# Mutating a minibinder against TsaE

The target was the tRNA threonylcarbamoyladenosine biosynthesis protein TsaE from the PVC group.

Target sequence: MKTRIVRTGSPAETRQIARRLAQRLGAGAVVALYGPLGAGKTEFVRGAARGLDVREVVRSPGYTLINEYRGRVPVFHVDFYRIGSESEMATLGVEEYLECGGVLFIEWAERGEGILPESAIRIRFFPGEHENERVLEIEPDPWAEGE

Starting binder: MLTRRERKERAERELERALAVERRRRERYKRAQQRGAPKAEKKRAFALFMQASGGLYKAIMRVLR

The predicted pose of the binder on its target:
């Protein structure tokens, strides 16, 4: 398994790398996003959704816990931070979204590791040296096969 | 004492080790969740997973420096 480490210098760069990653996603893909509040996870989802031709405004899920957008495939956006228990995670029907052929983005994925498929692309967000810098550790590297 | 090249090579080896630890701890926690392990066991596995994530961050930043 190959890991890619990417440094971004701005929210726009984070959105750009996300858009490029989205071009490699197949139907039923799960992208699990790890890291603290403000680390760039929602910004990443905005960029990726644009790469999947979503025209709607992408916002972090609120009390609904899951947002659905229309792109060239359905795009689902879930935030596990607000979920109180593993049983509550199971009742969200995340497994059903995995089966529908869309793409699922999960923020705070560390809270629900047990429901993630083996094929999930895992992205860990870290702060960089400067305020607007982020470091993304992506596993598996979605570009390794195309080099 | 170490040269710049030697420091970089050491940092890259440390990153490989940190990645392996993080994967192993993450998988252990995942399995604990999947089998419905006792709450104390899941909490301990999660803490070790988060500790490995912190170690990974430090190793990444050392490579990028």
């Amino acid at each position: 398994m190959k890991t890619r480490i990417v440094r971004t210098g701005s929210p726009a760069e984070t959105r750009q790398i996300a858009r490029r990653l989205a071009q490699r996603l197949g139907a039923g893909a799960v992208v699990a996003l790890y890291g603290p509040l403000g680390a760039g996870k929602t910004e990443f989802v905005r960029g990726a959704a644009r790469g999947l031709d979503v025209r709607e405004v992408v916002r972090s899920p609120g009390y609904t816990l899951i947002n659905e957008y229309r792109g060239r495939v359905p795009v689902f956006h879930v935030d596990f931070y607000r979920i109180g228990s593993e049983s509550e995670m199971a009742t969200l029907g995340v497994e059903e979204y995995l089966e529908c052929g869309g793409v699922l983005f999960i923020e705070w994925a560390e809270r629900g590791e047990g429901i993630l498929p083996e094929s999930a692309i895992r992205i860990r967000f870290f702060p960089g040296e400067h305020e607007n810098e982020r470091v993304l550790e992506i596993e598996p590297d979605p570009w390794a096969e195309g080099e | 004492m170490l040269t710049r090249r030697e420091r970089k090579e050491r940092a890259e080896r440390e990153l490989e080790r940190a990645l392996a630890v993080e994967r192993r701890r993450r998988e252990r926690y995942k399995r604990a969740q999947q089998r419905g392990a006792p709450k104390a066991e899941k909490k301990r596995a999660f803490a070790l997973f988060m500790q490995a994530s912190g170690g990974l961050y430090k190793a990444i930043m050392r490579v990028l420096r």

All structures and outcomes here came from prediction, not from experiment.

## Arg23Met, Arg26Tyr and Ile60Lys

On the binder's first helix, Arg23 hydrogen-bonded to target Thr3, Arg26 lay against target Tyr34, Glu113 and Arg122, and both formed salt bridges with target Glu139. On the second, Ile60 touched target Ile5, Phe126 and Glu137. Predicted binding fell sharply from the starting baseline, and the mutant could not be placed reliably. Removing two salt bridges and putting charge on a largely hydrophobic patch could each have contributed.

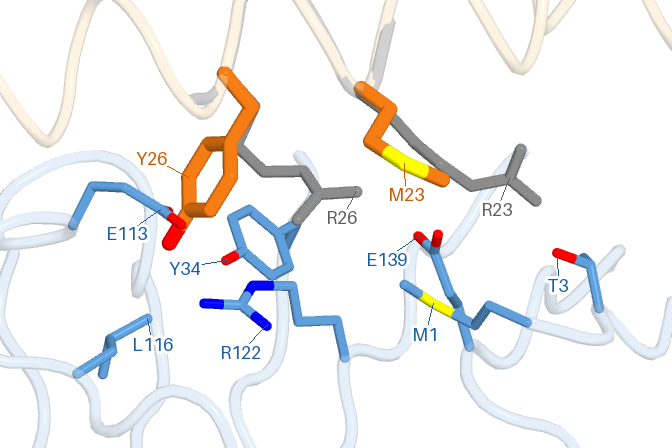
Arg26Tyr and Arg23Met overlaid on the baseline pose near target Thr3, Tyr34 and Glu139, with old side chains gray, new ones orange and target residues blue. Dashes in these pictures mark polar contacts in a single prediction; only those that persist from model to model count as bonds in the text.

## Arg26Met and Tyr57His

Arg26 paired with target Glu139, while Tyr57 rested on target Phe126 and Pro127 and hydrogen-bonded to the proline's backbone. Predicted binding was greatly reduced, leaving the pose uncertain. Methionine keeps much of arginine's reach but lacks its charge, a possible cause.

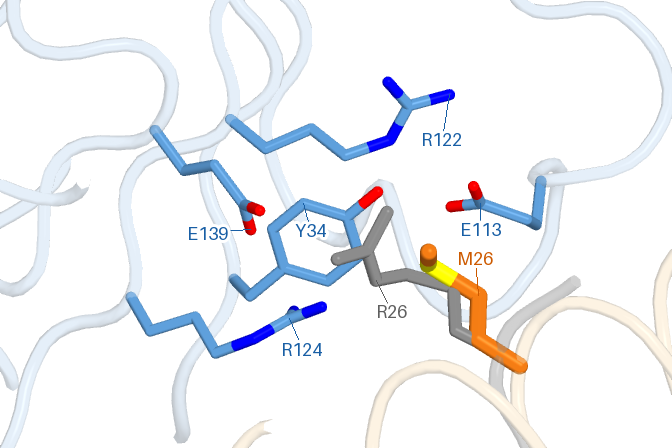
Arg26Met beside target Tyr34, Glu113 and Glu139.

## Glu27Val and Met61Asn

Glu27 sat near the like charge of target Glu118, and Met61 grazed the target's Pro127–Glu129 loop. The mutant lost heavily in predicted binding and had no dependable placement. Those marginal contacts hardly explain it, though valine and asparagine are both poorer helix formers.

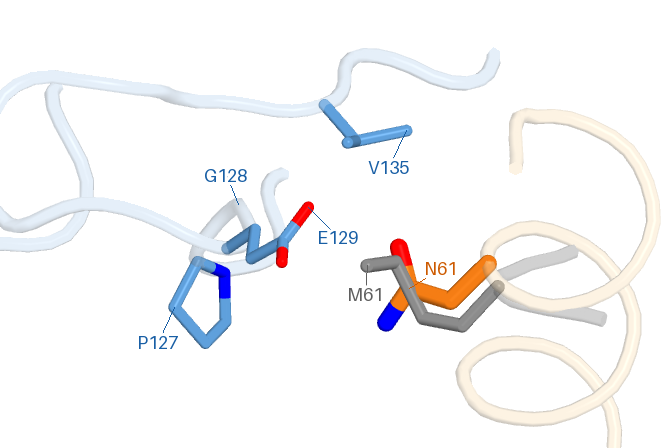
Met61Asn overlaid on the baseline pose near target Pro127, Gly128 and Glu129.

## Tyr29Phe and Arg31Glu

Tyr29 leaned on target Glu113, and Arg31 had no lasting target contact. A large reduction in predicted binding followed, with no settled pose. The contacts offer no clear cause, though the charge reversal may have been unfavorable near an acidic surface.

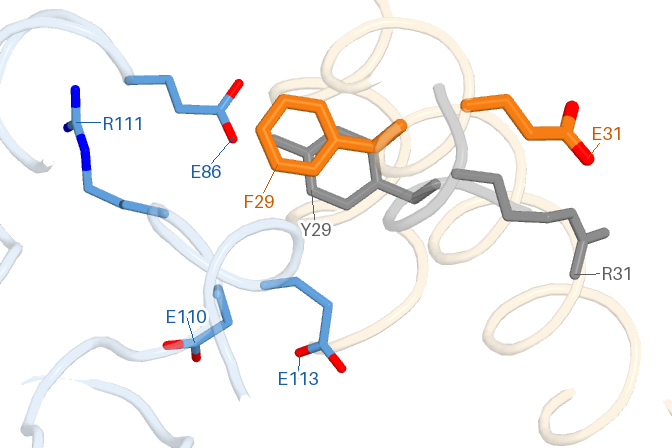
Tyr29Phe and Arg31Glu with target Glu86, Glu110 and Glu113.

## Arg23Asn and Arg26Phe

These two arginines shared target Glu139 as a salt-bridge partner. Predicted binding dropped steeply, and the binder's position became unclear. Neither replacement can form an ion pair, which plausibly mattered.

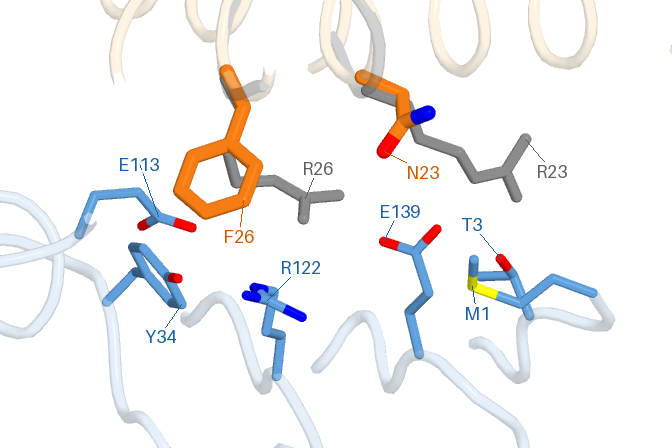
Arg26Phe and Arg23Asn overlaid on the baseline pose near target Thr3, Tyr34 and Glu139.

## Ser53Trp and Tyr57His

Ser53, midway along the second helix, hydrogen-bonded to target Arg124, and Tyr57 lay on target Phe126 and Pro127. Predicted binding improved greatly, making this the baseline.

Trp53 spread across target Tyr34, Gly35, Glu110 and Arg124, while His57 kept the tyrosine's contacts, including the backbone hydrogen bond. Binder Arg26 gained a salt bridge to target Glu113, and binder Met61 reached target Glu129. The indole probably covered surface that serine left open, although the two mutations were not separated.

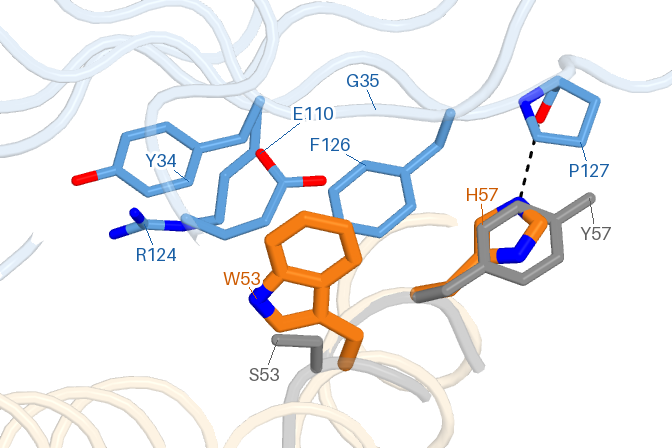
Ser53Trp and Tyr57His against target Tyr34, Glu110, Arg124 and Phe126.

## Gln33Glu and Met61Arg

Gln33 touched target Glu86 and hydrogen-bonded to the backbone of target Arg111, Glu113 and Gly114. Met61 rested on target Gly128 and Glu129. Predicted binding was much reduced.

Glu33 kept only the Gly114 bond and brought negative charge close to Glu86. Arg61 found no steady partner, and binder Arg26 lost its bridge to Glu113. A neutral amide, able to donate and accept hydrogen bonds, may suit this backbone better than a charged group.

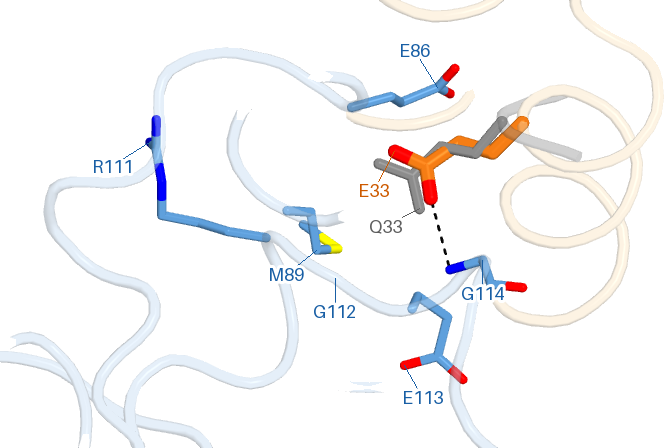
Gln33Glu near target Glu86, Arg111 and Gly114.

## Phe49Leu and Trp53Lys

Both aromatics touched target Glu110, with Trp53 also covering target Tyr34, Gly35 and Arg124. The result was far weaker predicted binding and no trustworthy pose. Lysine lacks the indole's broad face and could be repelled by Arg124.

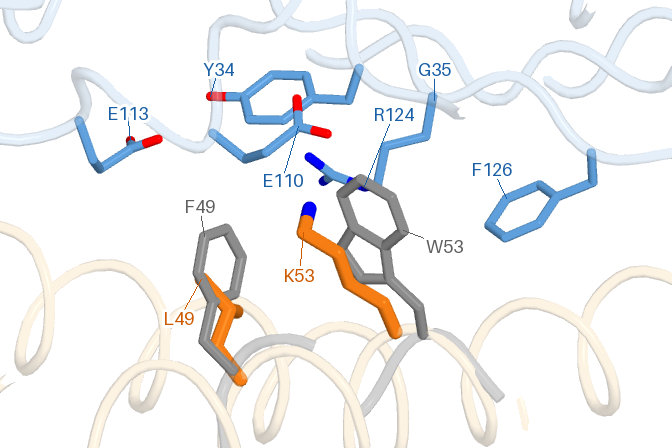
Trp53Lys and Phe49Leu overlaid on the baseline pose near target Tyr34, Glu110 and Arg124.

## Leu15Val and Arg26Leu

Leu15 only brushed target Ile5, whereas Arg26 bridged to target Glu113 and Glu139. Predicted binding suffered badly, and no clear arrangement emerged. Since Leu15 was peripheral, losing the arginine's ion pairs seems the likelier cause.

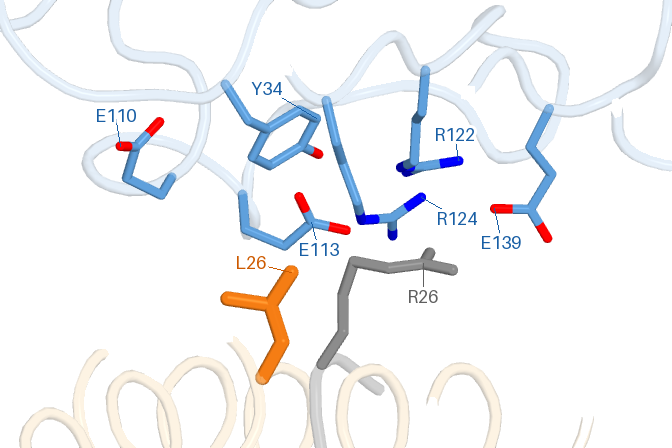
Arg26Leu among target Glu113, Arg122 and Glu139.

## Leu19Arg, Tyr29Phe and Phe46Tyr

Leu19 made glancing contact with target Thr3 and Glu137, Tyr29 touched target Glu113, and Phe46 touched target Glu110. Predicted binding improved, and the mutant became the baseline.

Arg19 lay against Thr3 and formed a salt bridge with Glu137, while both aromatics kept their partners. Around target Glu139, binder Arg23 lost its salt bridge and binder Glu22 shed a like-charge contact. The new ion pair may have helped, but was not tested alone. Tyr29Phe was evidently tolerable here, casting suspicion on Arg31Glu in the earlier pair.

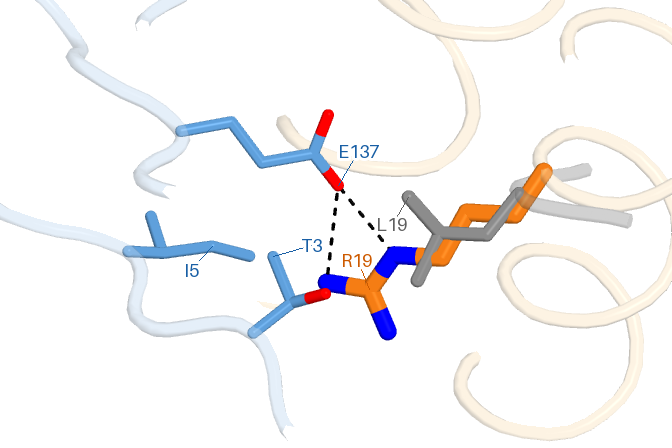
Leu19Arg beside target Thr3, Ile5 and Glu137.

## Phe29Lys and Leu64Gln

Phe29 rested on target Glu113, and Leu64, near the binder's C-terminus, nestled against target Ile5, Arg7 and Val135. Predicted binding was sharply reduced, with the pose unresolved. Both mutations replaced a hydrophobic contact with a polar group, probably a poor fit beside Ile5 and Val135.

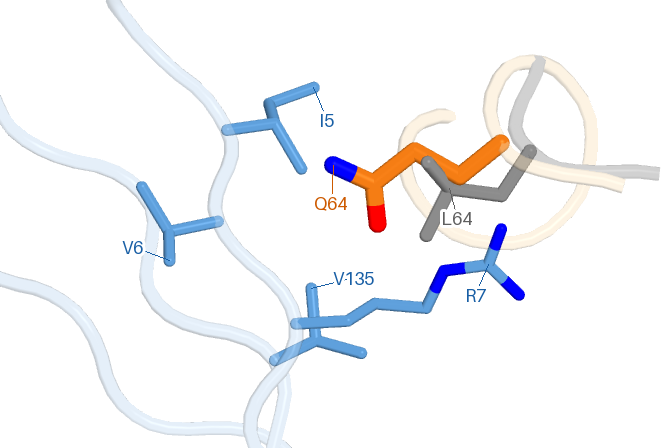
Leu64Gln overlaid on the baseline pose near target Ile5, Arg7 and Val135.

## Gln33Arg and Leu56Glu

Gln33 hydrogen-bonded to target Glu86 and the backbone around target Arg111, while Leu56 sat on target Phe126. This pair cut predicted binding severely and left no convincing pose. Arginine may not reproduce the amide's bonding, and a carboxylate would be costly to bury against phenylalanine.

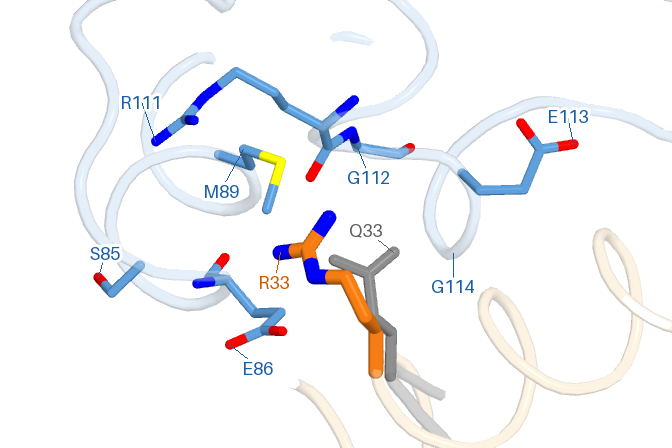
Gln33Arg overlaid on the baseline pose near target Glu86, Arg111 and Gly114.

## Phe49Leu and Met50Lys

Phe49 touched target Tyr34 and Glu110, and Met50 also touched Glu110. Predicted binding was improved, so both mutations entered the baseline.

Leu49 kept only Glu110, and Lys50 made no stable contact. The first helix's contacts shifted: Glu22 settled against target Arg124, Arg26 traded target Arg122 for Tyr34, Phe29 moved from target Glu113 to Glu110, and Lys30 lost a backbone hydrogen bond to target Leu116. The smaller leucine may have allowed this repacking, but the contacts do not clearly explain the gain. Its tolerance here pointed to Trp53Lys in the earlier loss.

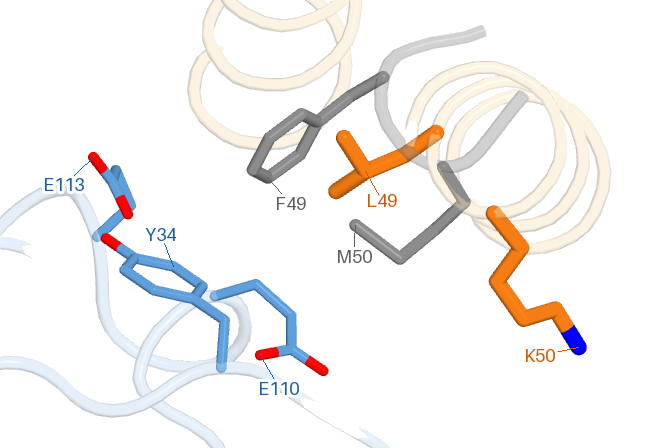
Phe49Leu and Met50Lys near target Tyr34, Glu110 and Glu113.

## Arg26Asn and His57Tyr

Arg26 lay on target Tyr34 and bridged to target Glu113, while His57 held target Phe126 and Pro127. Predicted binding fell a long way, without a reliable pose. Tyrosine had made the same contacts at 57 before, so the short, neutral Asn26 was the stronger suspect.

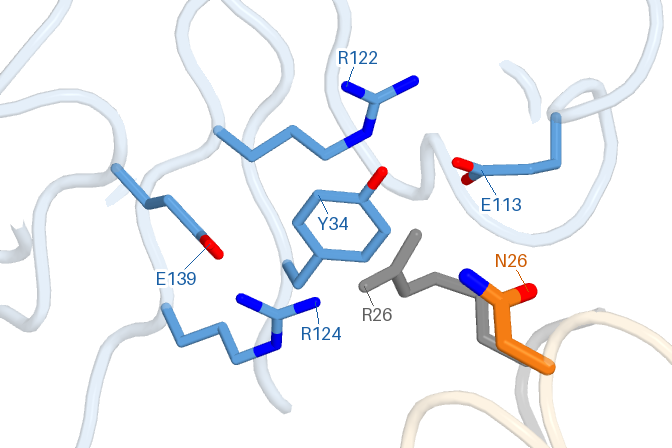
Arg26Asn near target Tyr34, Glu113 and Arg124.

## Arg19His and His57Met

Arg19 paired with target Glu137, and His57 hydrogen-bonded to the backbone of target Pro127. Predicted binding was greatly reduced. The binder adopted a different pose, with His19 on target Trp108 and Met57 on target Tyr34, Gly35, Arg124 and Phe126. The two lost polar contacts may have helped fix its orientation.

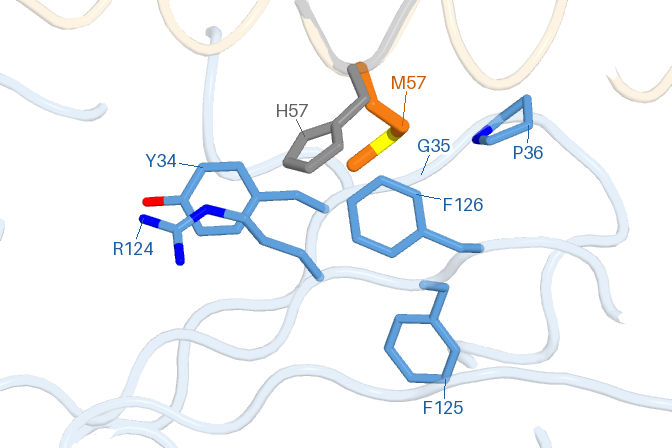
His57Met near target Tyr34, Arg124 and Phe126, with the old binder overlaid on the new pose.

## Arg26Tyr and Leu64Val

Arg26 touched target Tyr34 and Glu113, and Leu64 reached target Ile5, Arg7 and Val135. The mutant showed much lower predicted binding and no well-defined placement. Tyrosine cannot make the salt bridge, and valine, though hydrophobic, may be too short.

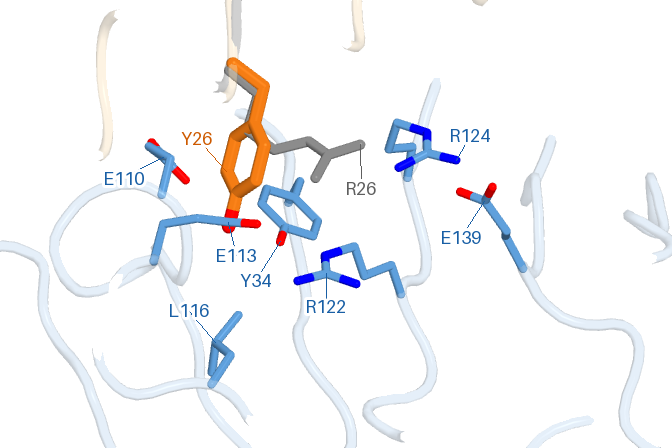
Arg26Tyr overlaid on the baseline pose near target Tyr34, Glu113 and Arg122.

## Glu22Asp, Gln33Arg and Leu56Phe

Glu22 lay against target Arg124 in a salt bridge, Gln33 bonded to the backbone of target Arg111, and Leu56 touched target Phe126 and Glu137. Predicted binding dropped substantially.

Asp22 kept the bridge but lost the packing, Arg33 added a bridge to target Glu86, and Phe56 also reached Arg124. Binder Lys42 lost its hydrogen bond to the backbone of target Gly84, while binder Arg23 regained its bridge to target Glu139. With so much gained as well as lost, the contacts do not explain the result.

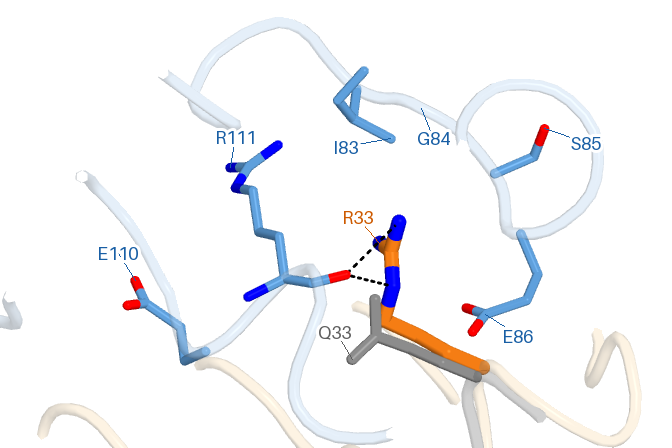
Gln33Arg near target Gly84, Glu86 and Arg111.

## What the predictions favor against TsaE

The best design carried Leu19Arg, Tyr29Phe, Phe46Tyr, Phe49Leu, Met50Lys, Ser53Trp and Tyr57His. Its interface was confidently modelled, and predicted binding was greatly improved over the start.

Final binder: MLTRRERKERAERELERARAVERRRRERFKRAQQRGAPKAEKKRAYALLKQAWGGLHKAIMRVLR

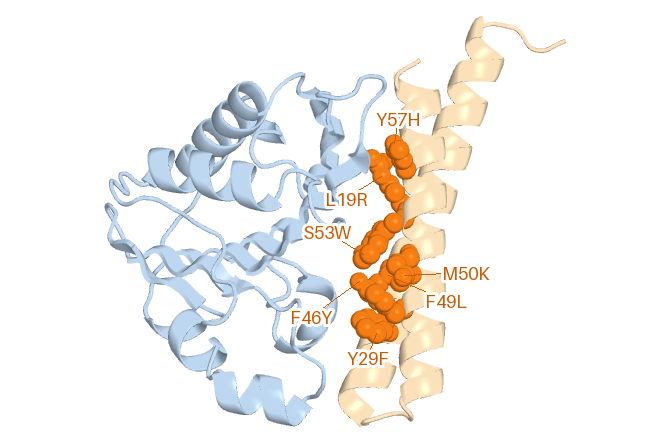
The final complex, with the target pale blue, the binder pale orange and mutated side chains as orange spheres.

Because mutations always came in groups, individual preferences remain inferences. On the first helix, the predictions favored long, charge-matched side chains: Arg19 for target Glu137, Glu22 for target Arg124, and Arg26 for target Glu113. Neutral Gln33 suited the backbone of target Arg111.

On the second helix, they favored a broad aromatic, Trp53, over target Tyr34 and Glu110, with binder Tyr46, Leu49 and first-helix Phe29 also surrounding that glutamate. His57 supplied a ring and a hydrogen bond at target Phe126 and Pro127. Hydrophobic Leu56, Ile60 and Leu64 covered the strand surface formed by target Ile5, Phe126 and Val135.

The changes to avoid were those repeatedly accompanying large predicted losses: replacing Arg26, putting either charge at 33, or introducing polar or charged side chains at 56, 60 and 64.